Mutating an antibody against a bacterial DUF3253 domain-containing protein

Target sequence: MSDADSKITIESATSPGHTQRVDRAKYMAMRKALIAVLLTAPPGITVAEAKAALLPALPDDLFPGGDKAGWWLKAVQLDLEAKGTIGRGPDRPVRLFRVSDQR

Starting antibody Fv, numbered sequentially along each chain: VH: QVQLVESGGGVVQPGRSLRLSCAASGFTFSSYAMHWVRQAPGKGLEWVAVMSKGGRYTDYVDSVKGRFTISRDNSKNTLYLQMNRLRAEDTAVYYCARQDWITVTSSGQFIAGTELVWGQGTTVTVSS VL: DIQMTQSPSSLSASVGDRVTITCRASQGIARYLGWYQQKPGKAPKRLIYAASNLASGVPSRFSGSGSGTEFTLTISSVQPEDFVTYYCLQTLGFKHTFGGGTKVEIK

Modelled complex:
Amino acid sequence: MSDADSKITIESATSPGHTQRVDRAKYMAMRKALIAVLLTAPPGITVAEAKAALLPALPDDLFPGGDKAGWWLKAVQLDLEAKGTIGRGPDRPVRLFRVSDQR
Amino acid sequence: QVQLVESGGGVVQPGRSLRLSCAASGFTFSSYAMHWVRQAPGKGLEWVAVMSKGGRYTDYVDSVKGRFTISRDNSKNTLYLQMNRLRAEDTAVYYCARQDWITVTSSGQFIAGTELVWGQGTTVTVSS
Amino acid sequence: DIQMTQSPSSLSASVGDRVTITCRASQGIARYLGWYQQKPGKAPKRLIYAASNLASGVPSRFSGSGSGTEFTLTISSVQPEDFVTYYCLQTLGFKHTFGGGTKVEIK
């Protein structure tokens, strides 16, 4: 498998125009878990609540004991926000929700 | 169709050890985090321990840390609880429980939730 | 660790009464709260998952509400078989916590 197939390019909502390449398997596993725990409407749940909720859904081989889940959650969150897949509310602590793509 | 059957309970003296087993059937055991829960006579439910589906994450209630060890053998569809240095306060019915992850309801509504599916329990009595 | 405060610890009701039981979490747990019923000598039975979703086979007189830190189980019209004990369980992540339980007694 080539390096290009093993990696995926992500964006960041807090650094527009910047991209980086990250491990595809870990990114996709975290993305699936994060989307699964978010509600489809505001106000959503806090990042801390999302992290705790998704830990049982992560593959143990990719995230042993939940290791580095915080870093990967942040990376995936910012990428999905940049792409408009998820949104955040105006309050603190930040709440996340899935963006509905139809009515 | 999901079955969780606990075994290995009994009467033991304080300071002794006991190993509980939980035989799982009717589901893909290796896909679920598993828990132990106990209930002392006349008391409420107390969560005891968890092990992740791959066995790499464990956690325990403070009163049993260092004495109890949760383990699993995914090839045998079995969860274990090794209980060392037992005390009278460990006397309880011990339940094995599967942690269900629920993301979509039967009506198609997207939700996020977890819940426990329980076994029938095995009784541990620690008395001199 | 997340603490769960369940109230009341007991209550008395007559058949047909509306019964309300409350659980409060020490920190936000979103909707990761279940309600369980336990008859004497039996394993607990699931009533409600994800705060408000009725488990299969559970009568519609049971309902759950709440999110964040405050949660309620309601029995709209208590039946003779409902005079048993109820527990909430916070299920956020791996480490779970039970409420202290509520015994519902016949008046």

The structures and effects described here are computed predictions that have not been checked by experiment.

Q: Can I order heavy-chain R56S with light-chain L92F without worrying about losing binding?

A: No, binding likely drops sharply. Heavy-chain R56, in CDR-H2, lies against target D60 and P64, and light-chain L92, in CDR-L3, against target A52 and A53. The mutated antibody cannot be placed reliably on the target, so either mutation could be responsible.

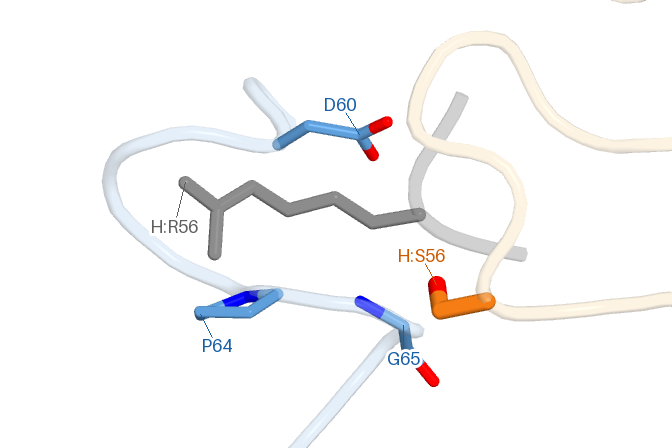
Heavy-chain R56S near target D60, P64 and G65, with the old side chain gray, the new one orange and the target blue. Dashes in these pictures mark polar contacts in a single prediction; the description keeps to bonds found in a majority of the models.

Q: How does heavy-chain Y57R with light-chain A30V change affinity for the target?

A: It probably lowers it a lot. The arginine keeps the tyrosine's contact with target G65 and adds G66, while the valine sits more firmly against target I45 and E49. Heavy-chain W101 loses target V37, but the contacts hardly explain so large a drop.

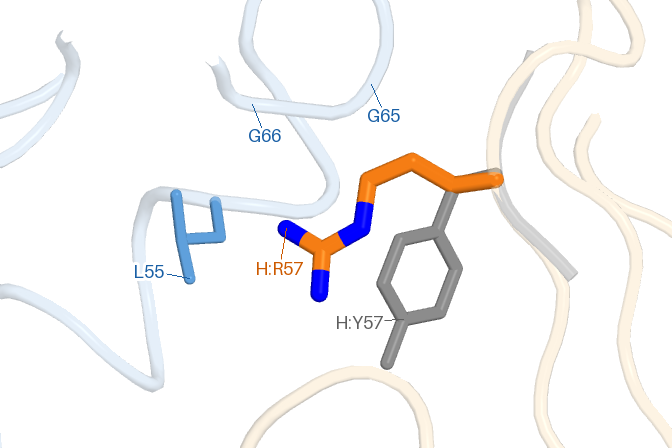
Heavy-chain Y57R beside target L55, G65 and G66.

Q: Does heavy-chain A112I with light-chain Y32F strengthen binding to the target?

A: Yes, predicted binding strengthens, making this the best design so far. Light-chain F32 still rests on target A53, a nonpolar partner with little use for a hydroxyl. In CDR-H3, I112 gives up the alanine's contact with target V37, which heavy-chain W101 also loses.

The gain may come from their neighbors. Heavy-chain I111 now meets target A36 and pairs with its backbone, and light-chain R31 hydrogen-bonds to the backbone of target V37. Both mutations carry forward, and neither can be credited alone.

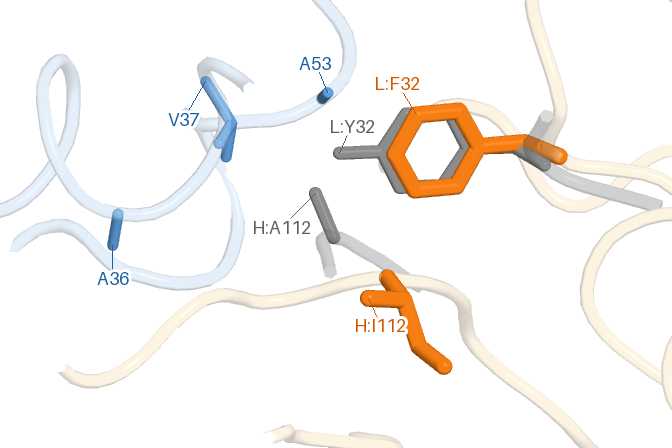
Light-chain Y32F and heavy-chain A112I with target A36, V37 and A53.

Q: Would heavy-chain K53G and R56L with light-chain F94W be a gain or a loss for binding?

A: A predicted loss. Heavy-chain 53 only grazes the target either way, and the leucine and tryptophan keep their predecessors' contacts. Light-chain G93 gains a backbone bond to target A52, but light-chain A30 leaves target E49 and R31 loses its bond to target V37. That loosening of CDR-L1 may be the cost.

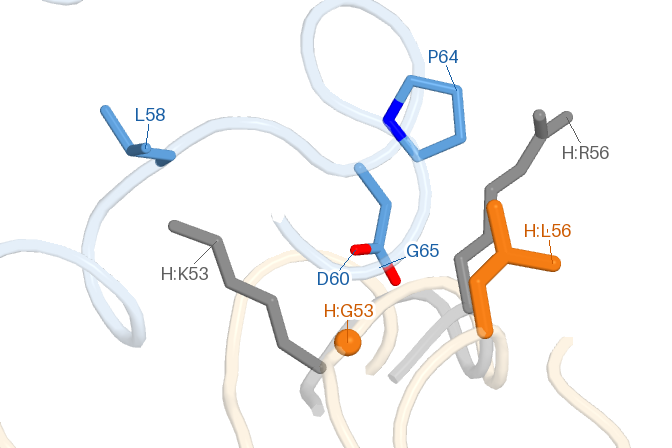
Heavy-chain R56L and K53G near target L58, D60, P64 and G65.

Q: Can I order heavy-chain I111L with light-chain F94N and expect to keep binding?

A: No, binding likely falls steeply, and no dependable binding position emerges. Heavy-chain I111 holds target A36, and light-chain F94 covers target L55 and P56. A small polar asparagine seems poorly suited to that greasy patch, though the leucine may contribute.

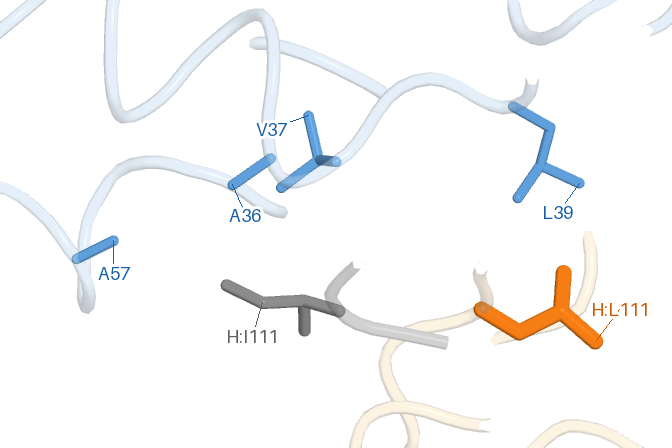
Heavy-chain I111L laid onto the earlier pose, near target A36, V37, L39 and A57.

Q: How does light-chain I29W with F32V change affinity?

A: It probably lowers it greatly, leaving the complex uncertain. In CDR-L1, I29 just brushes target E49, while F32 rests on target A53. Tryptophan may crowd the loop, and valine may be too short to replace the ring.

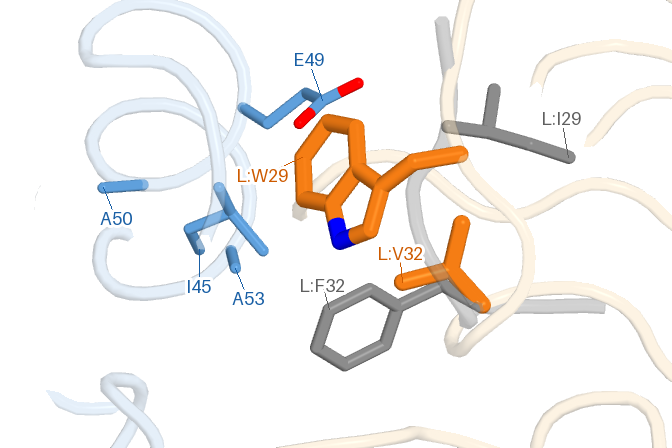
Light-chain I29W and F32V laid onto the earlier pose, near target I45, E49, A50 and A53.

Q: Do heavy-chain K53R, R56S and I112L strengthen binding?

A: Yes, binding is predicted to strengthen, and all three carry forward into the best design so far. Where lysine only skimmed target L58 and D60, R53 hydrogen-bonds to the backbone of target A57. S56 keeps the arginine's contacts with target D60 and P64, adds its own bond to D60 and bonds to the backbone of target G65. A short hydroxyl side chain plausibly fits close against this loop.

Heavy-chain 112 still has no lasting contact. Individual credit is uncertain, but serine's fit here casts suspicion on light-chain L92F in the first candidate.

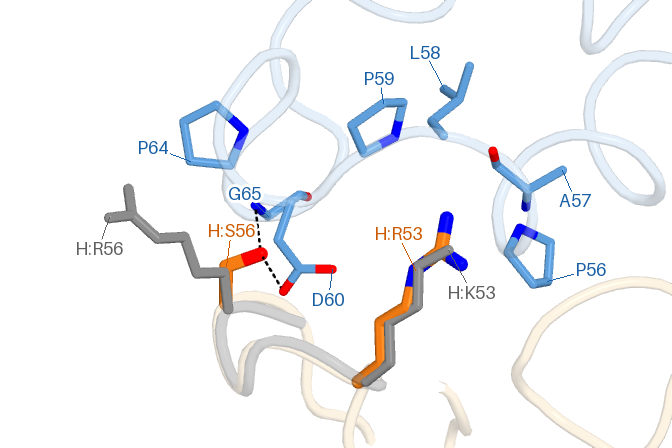
Heavy-chain R56S and K53R along target P56 to D60, P64 and G65.

Q: Would light-chain I29V with A30L be a gain or a loss?

A: A large predicted loss. In the best design so far, both positions hydrogen-bond to target E49 through their backbones. The leucine still touches target I45 and E49, but those bonds vanish, as do the holds of heavy-chain I111 on target A36 and light-chain R31 on target V37. The extra bulk may displace CDR-L1.

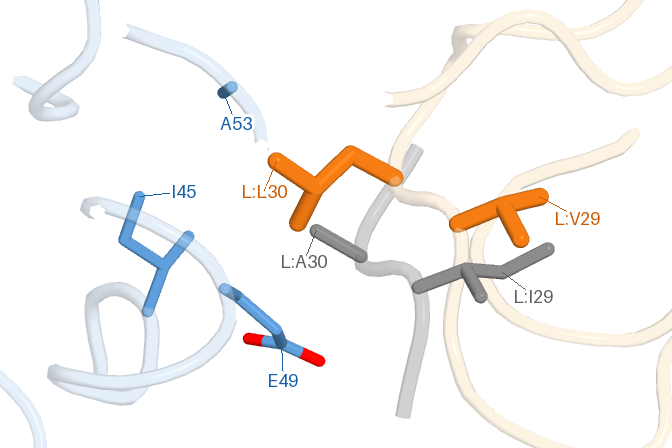
Light-chain A30L and I29V beside target I45, E49 and A53.

Q: Can I order heavy-chain S106I with light-chain N53H without risking binding?

A: No, binding likely drops, although neither position has a lasting target contact before or after. The effect seems indirect. Heavy-chain Q109, F110 and I111 pick up target T40, R98 and L39, respectively, while I111 leaves target A36 and light-chain A30 loses its bond to target E49.

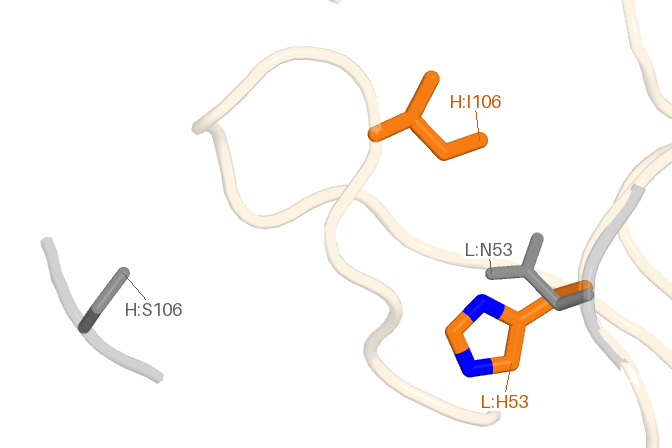
Heavy-chain S106I and light-chain N53H, with the old binder laid onto the new pose and no target residue close enough to draw.

Q: How does heavy-chain S56R with light-chain R31L and F32K change affinity?

A: It probably lowers it sharply, and no trustworthy complex forms in the model. Leucine cannot reproduce R31's bond to target V37, and lysine brings a charge where F32 meets nonpolar target A53. Heavy-chain S56's hydroxyl goes too, but earlier designs tolerate arginine there, so the light-chain mutations are the likelier cause.

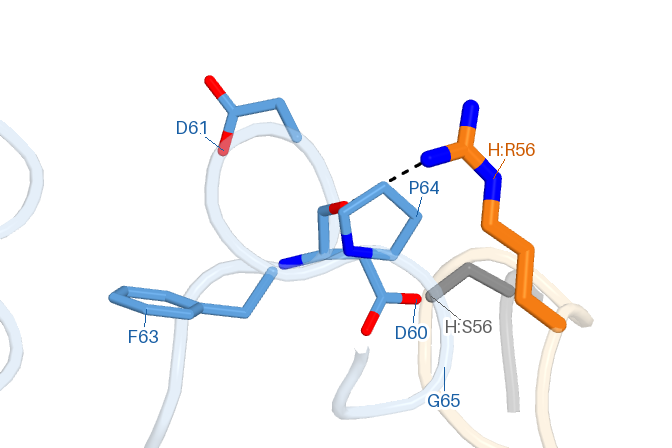
Heavy-chain S56R near target D60, D61, F63, P64 and G65.

Q: Does heavy-chain Q99H with light-chain F94Y strengthen binding?

A: No, predicted binding gets weaker. Histidine sits closer against target P56 than glutamine does, and tyrosine still covers target L55 and P56. However, heavy-chain I111 trades target A36 for L39, and heavy-chain S56 fits less closely against target D60. Those losses seem to outweigh the new contacts.

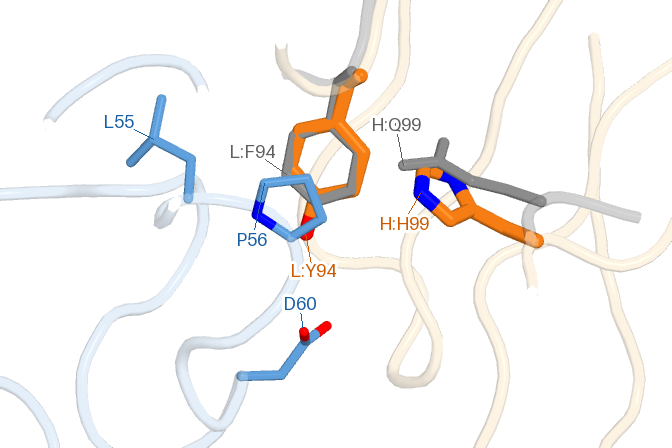
Light-chain F94Y and heavy-chain Q99H with target L55, P56 and D60.

Q: Would heavy-chain W101L with light-chain A30L be a gain or a loss?

A: A predicted loss. Heavy-chain L101 keeps the tryptophan's contacts with target P56 and A57, but light-chain 30 again loses its backbone bond to target E49. Heavy-chain I111 leaves target A36 and S56 loosens from target D60. New bonds from heavy-chain Q109 to target T40 apparently do not compensate.

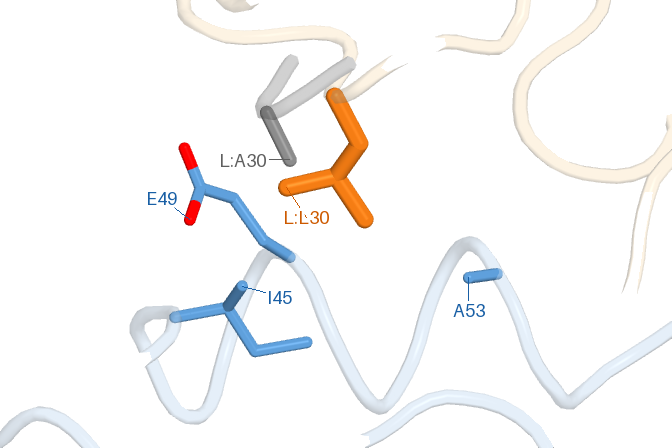
Light-chain A30L near target I45, E49 and A53.

Q: Can I order light-chain A30L, R31H and F94Y without worrying about losing binding?

A: No, binding likely drops a long way. Histidine, shorter than arginine, holds neither target V37 nor L39. The tyrosine keeps target L55 and P56, but the leucine forfeits the bond to target E49, and heavy-chain I111 comes off target A36.

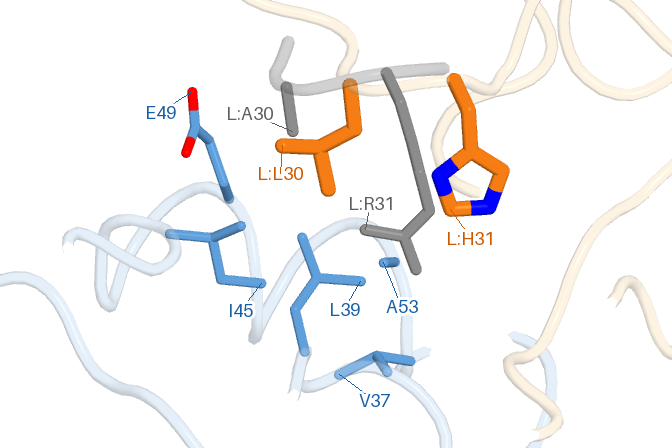
Light-chain A30L and R31H with target V37, L39, I45, E49 and A53.

Q: How does light-chain A30L with F94Y change affinity?

A: It probably lowers it greatly, so the previous candidate's drop does not require R31H. Both new side chains keep their target neighbors, yet the bonds from light-chain 30 to target E49, light-chain R31 to target V37 and heavy-chain I111 to target A36 all break. Keeping the arginine does not guarantee its bond.

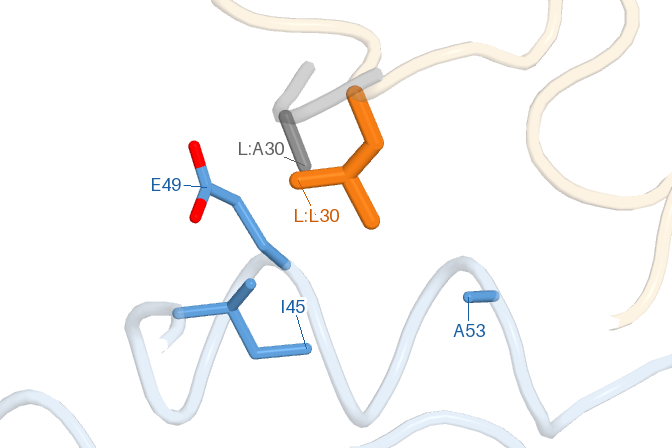
Light-chain A30L and the nearby target I45, E49 and A53.

Q: Does heavy-chain W101L with light-chain F94Y strengthen binding?

A: No, binding is expected to weaken. The leucine still meets target P56 and A57, and the tyrosine target L55 and P56. Elsewhere, the backbone bond with target A36 passes from heavy-chain I111 to L112, and heavy-chain Q109 gains target T40. Heavy-chain S56 loses its backbone bond and close fit to target D60, which may explain the decline.

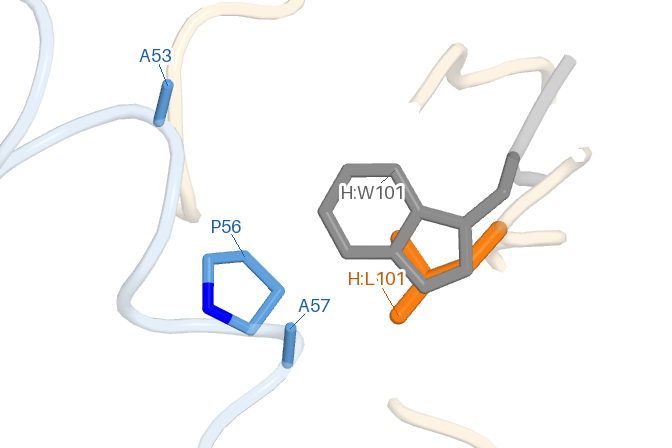
Heavy-chain W101L beside target A53, P56 and A57.

Q: Would heavy-chain G55R and I111S with light-chain L92N be a gain or a loss?

A: A large predicted loss, with no reliable placement on the target. Heavy-chain G55 offers its backbone to target D60, in a turn that may need glycine's flexibility. The other mutations put polar groups where heavy-chain I111 meets target A36 and light-chain L92 meets target E49, A52 and A53. Any could be responsible.

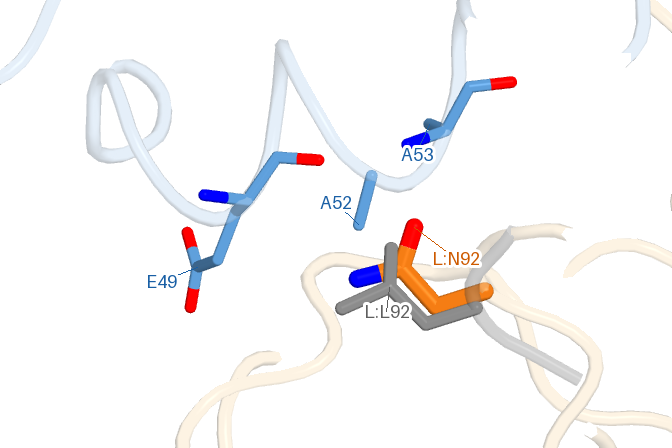
Light-chain L92N near target E49, A52 and A53.

Q: Can I order heavy-chain G55L and Y57N with light-chain I29F and expect to keep binding?

A: No, binding likely falls sharply, and the binding position is again uncertain. The mutations add bulk at heavy-chain 55 and light-chain 29, whose backbones bond to target D60 and E49, and remove the ring lying against target L55 and G65. Their effects cannot be separated.

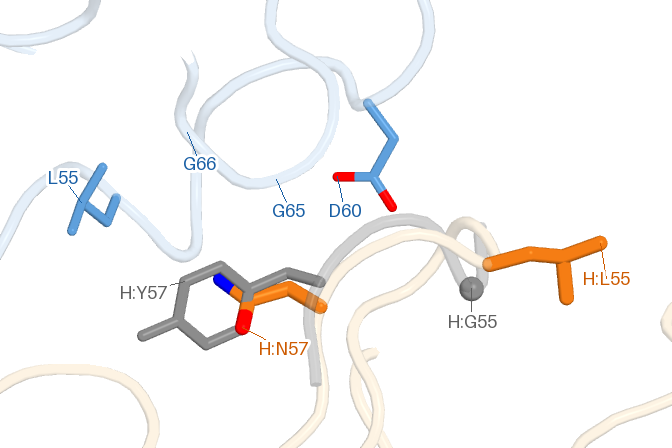
Heavy-chain Y57N and G55L with target L55, D60, G65 and G66.

Q: How does heavy-chain I111V with light-chain A30L change affinity?

A: It probably lowers it a lot. Valine loses isoleucine's hold on target A36, and leucine again loses the bond to target E49. Heavy-chain W101 moves from target P56 toward V37, which light-chain R31 releases. Since A36 is lost in every A30L candidate, the valine need not be the cause.

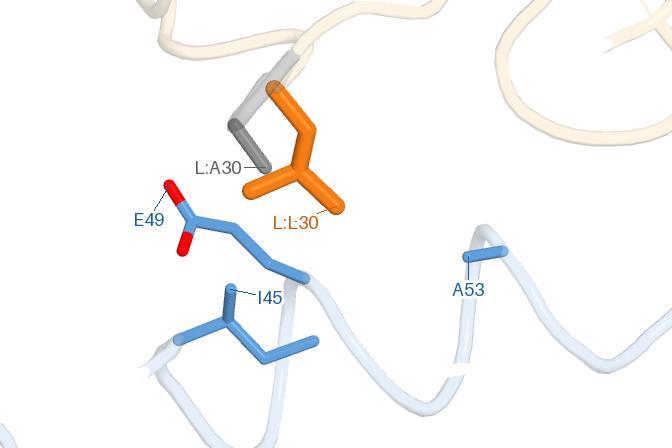
Light-chain A30L shown with target I45, E49 and A53.

The best design overall carries heavy-chain K53R, R56S and A112L with light-chain Y32F. It has a confidently modelled interface and is predicted to bind far better than the start.

Final sequence: VH: QVQLVESGGGVVQPGRSLRLSCAASGFTFSSYAMHWVRQAPGKGLEWVAVMSRGGSYTDYVDSVKGRFTISRDNSKNTLYLQMNRLRAEDTAVYYCARQDWITVTSSGQFILGTELVWGQGTTVTVSS VL: DIQMTQSPSSLSASVGDRVTITCRASQGIARFLGWYQQKPGKAPKRLIYAASNLASGVPSRFSGSGSGTEFTLTISSVQPEDFVTYYCLQTLGFKHTFGGGTKVEIK

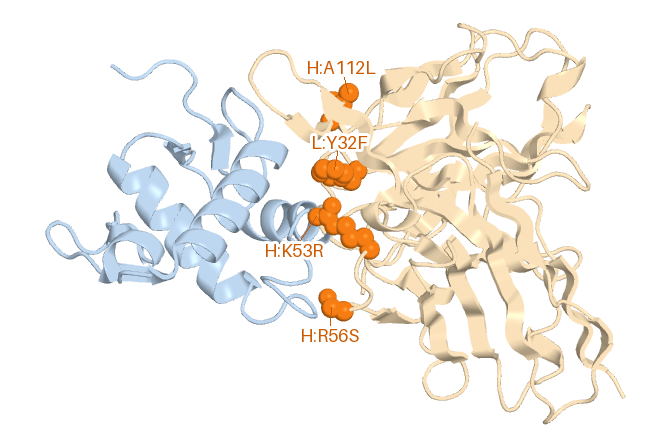
The final complex, with the target pale blue, the antibody pale orange and side chains that differ from the start as orange spheres.

Against this target, the predictions favor a snug fit rich in backbone hydrogen bonds. Target D60 draws bonds from heavy-chain S52, G54, G55 and S56, so small residues suit that turn. S56 also reaches target G65, and the long heavy-chain R53 reaches the backbone of target A57.

The target's stretch from A52 to A57 favors nonpolar partners: light-chain F32, L92 and F94, plus heavy-chain W101 and the ring of Y57. Target E49 takes backbone bonds from light-chain I29 and a small A30. Target A36 to L39 is held by hydrophobic heavy-chain F110 and I111 and by the arginine at light-chain 31.

The predictions argue against bulk at light-chain 29 and 30, replacing heavy-chain G55, and polar or charged substitutes for the nonpolar contacts, though all of these are seen only in combination with other mutations. Above all, they favor preserving the bonds to target A36, V37, E49 and D60, since candidates that trade them for contacts elsewhere consistently fare worse.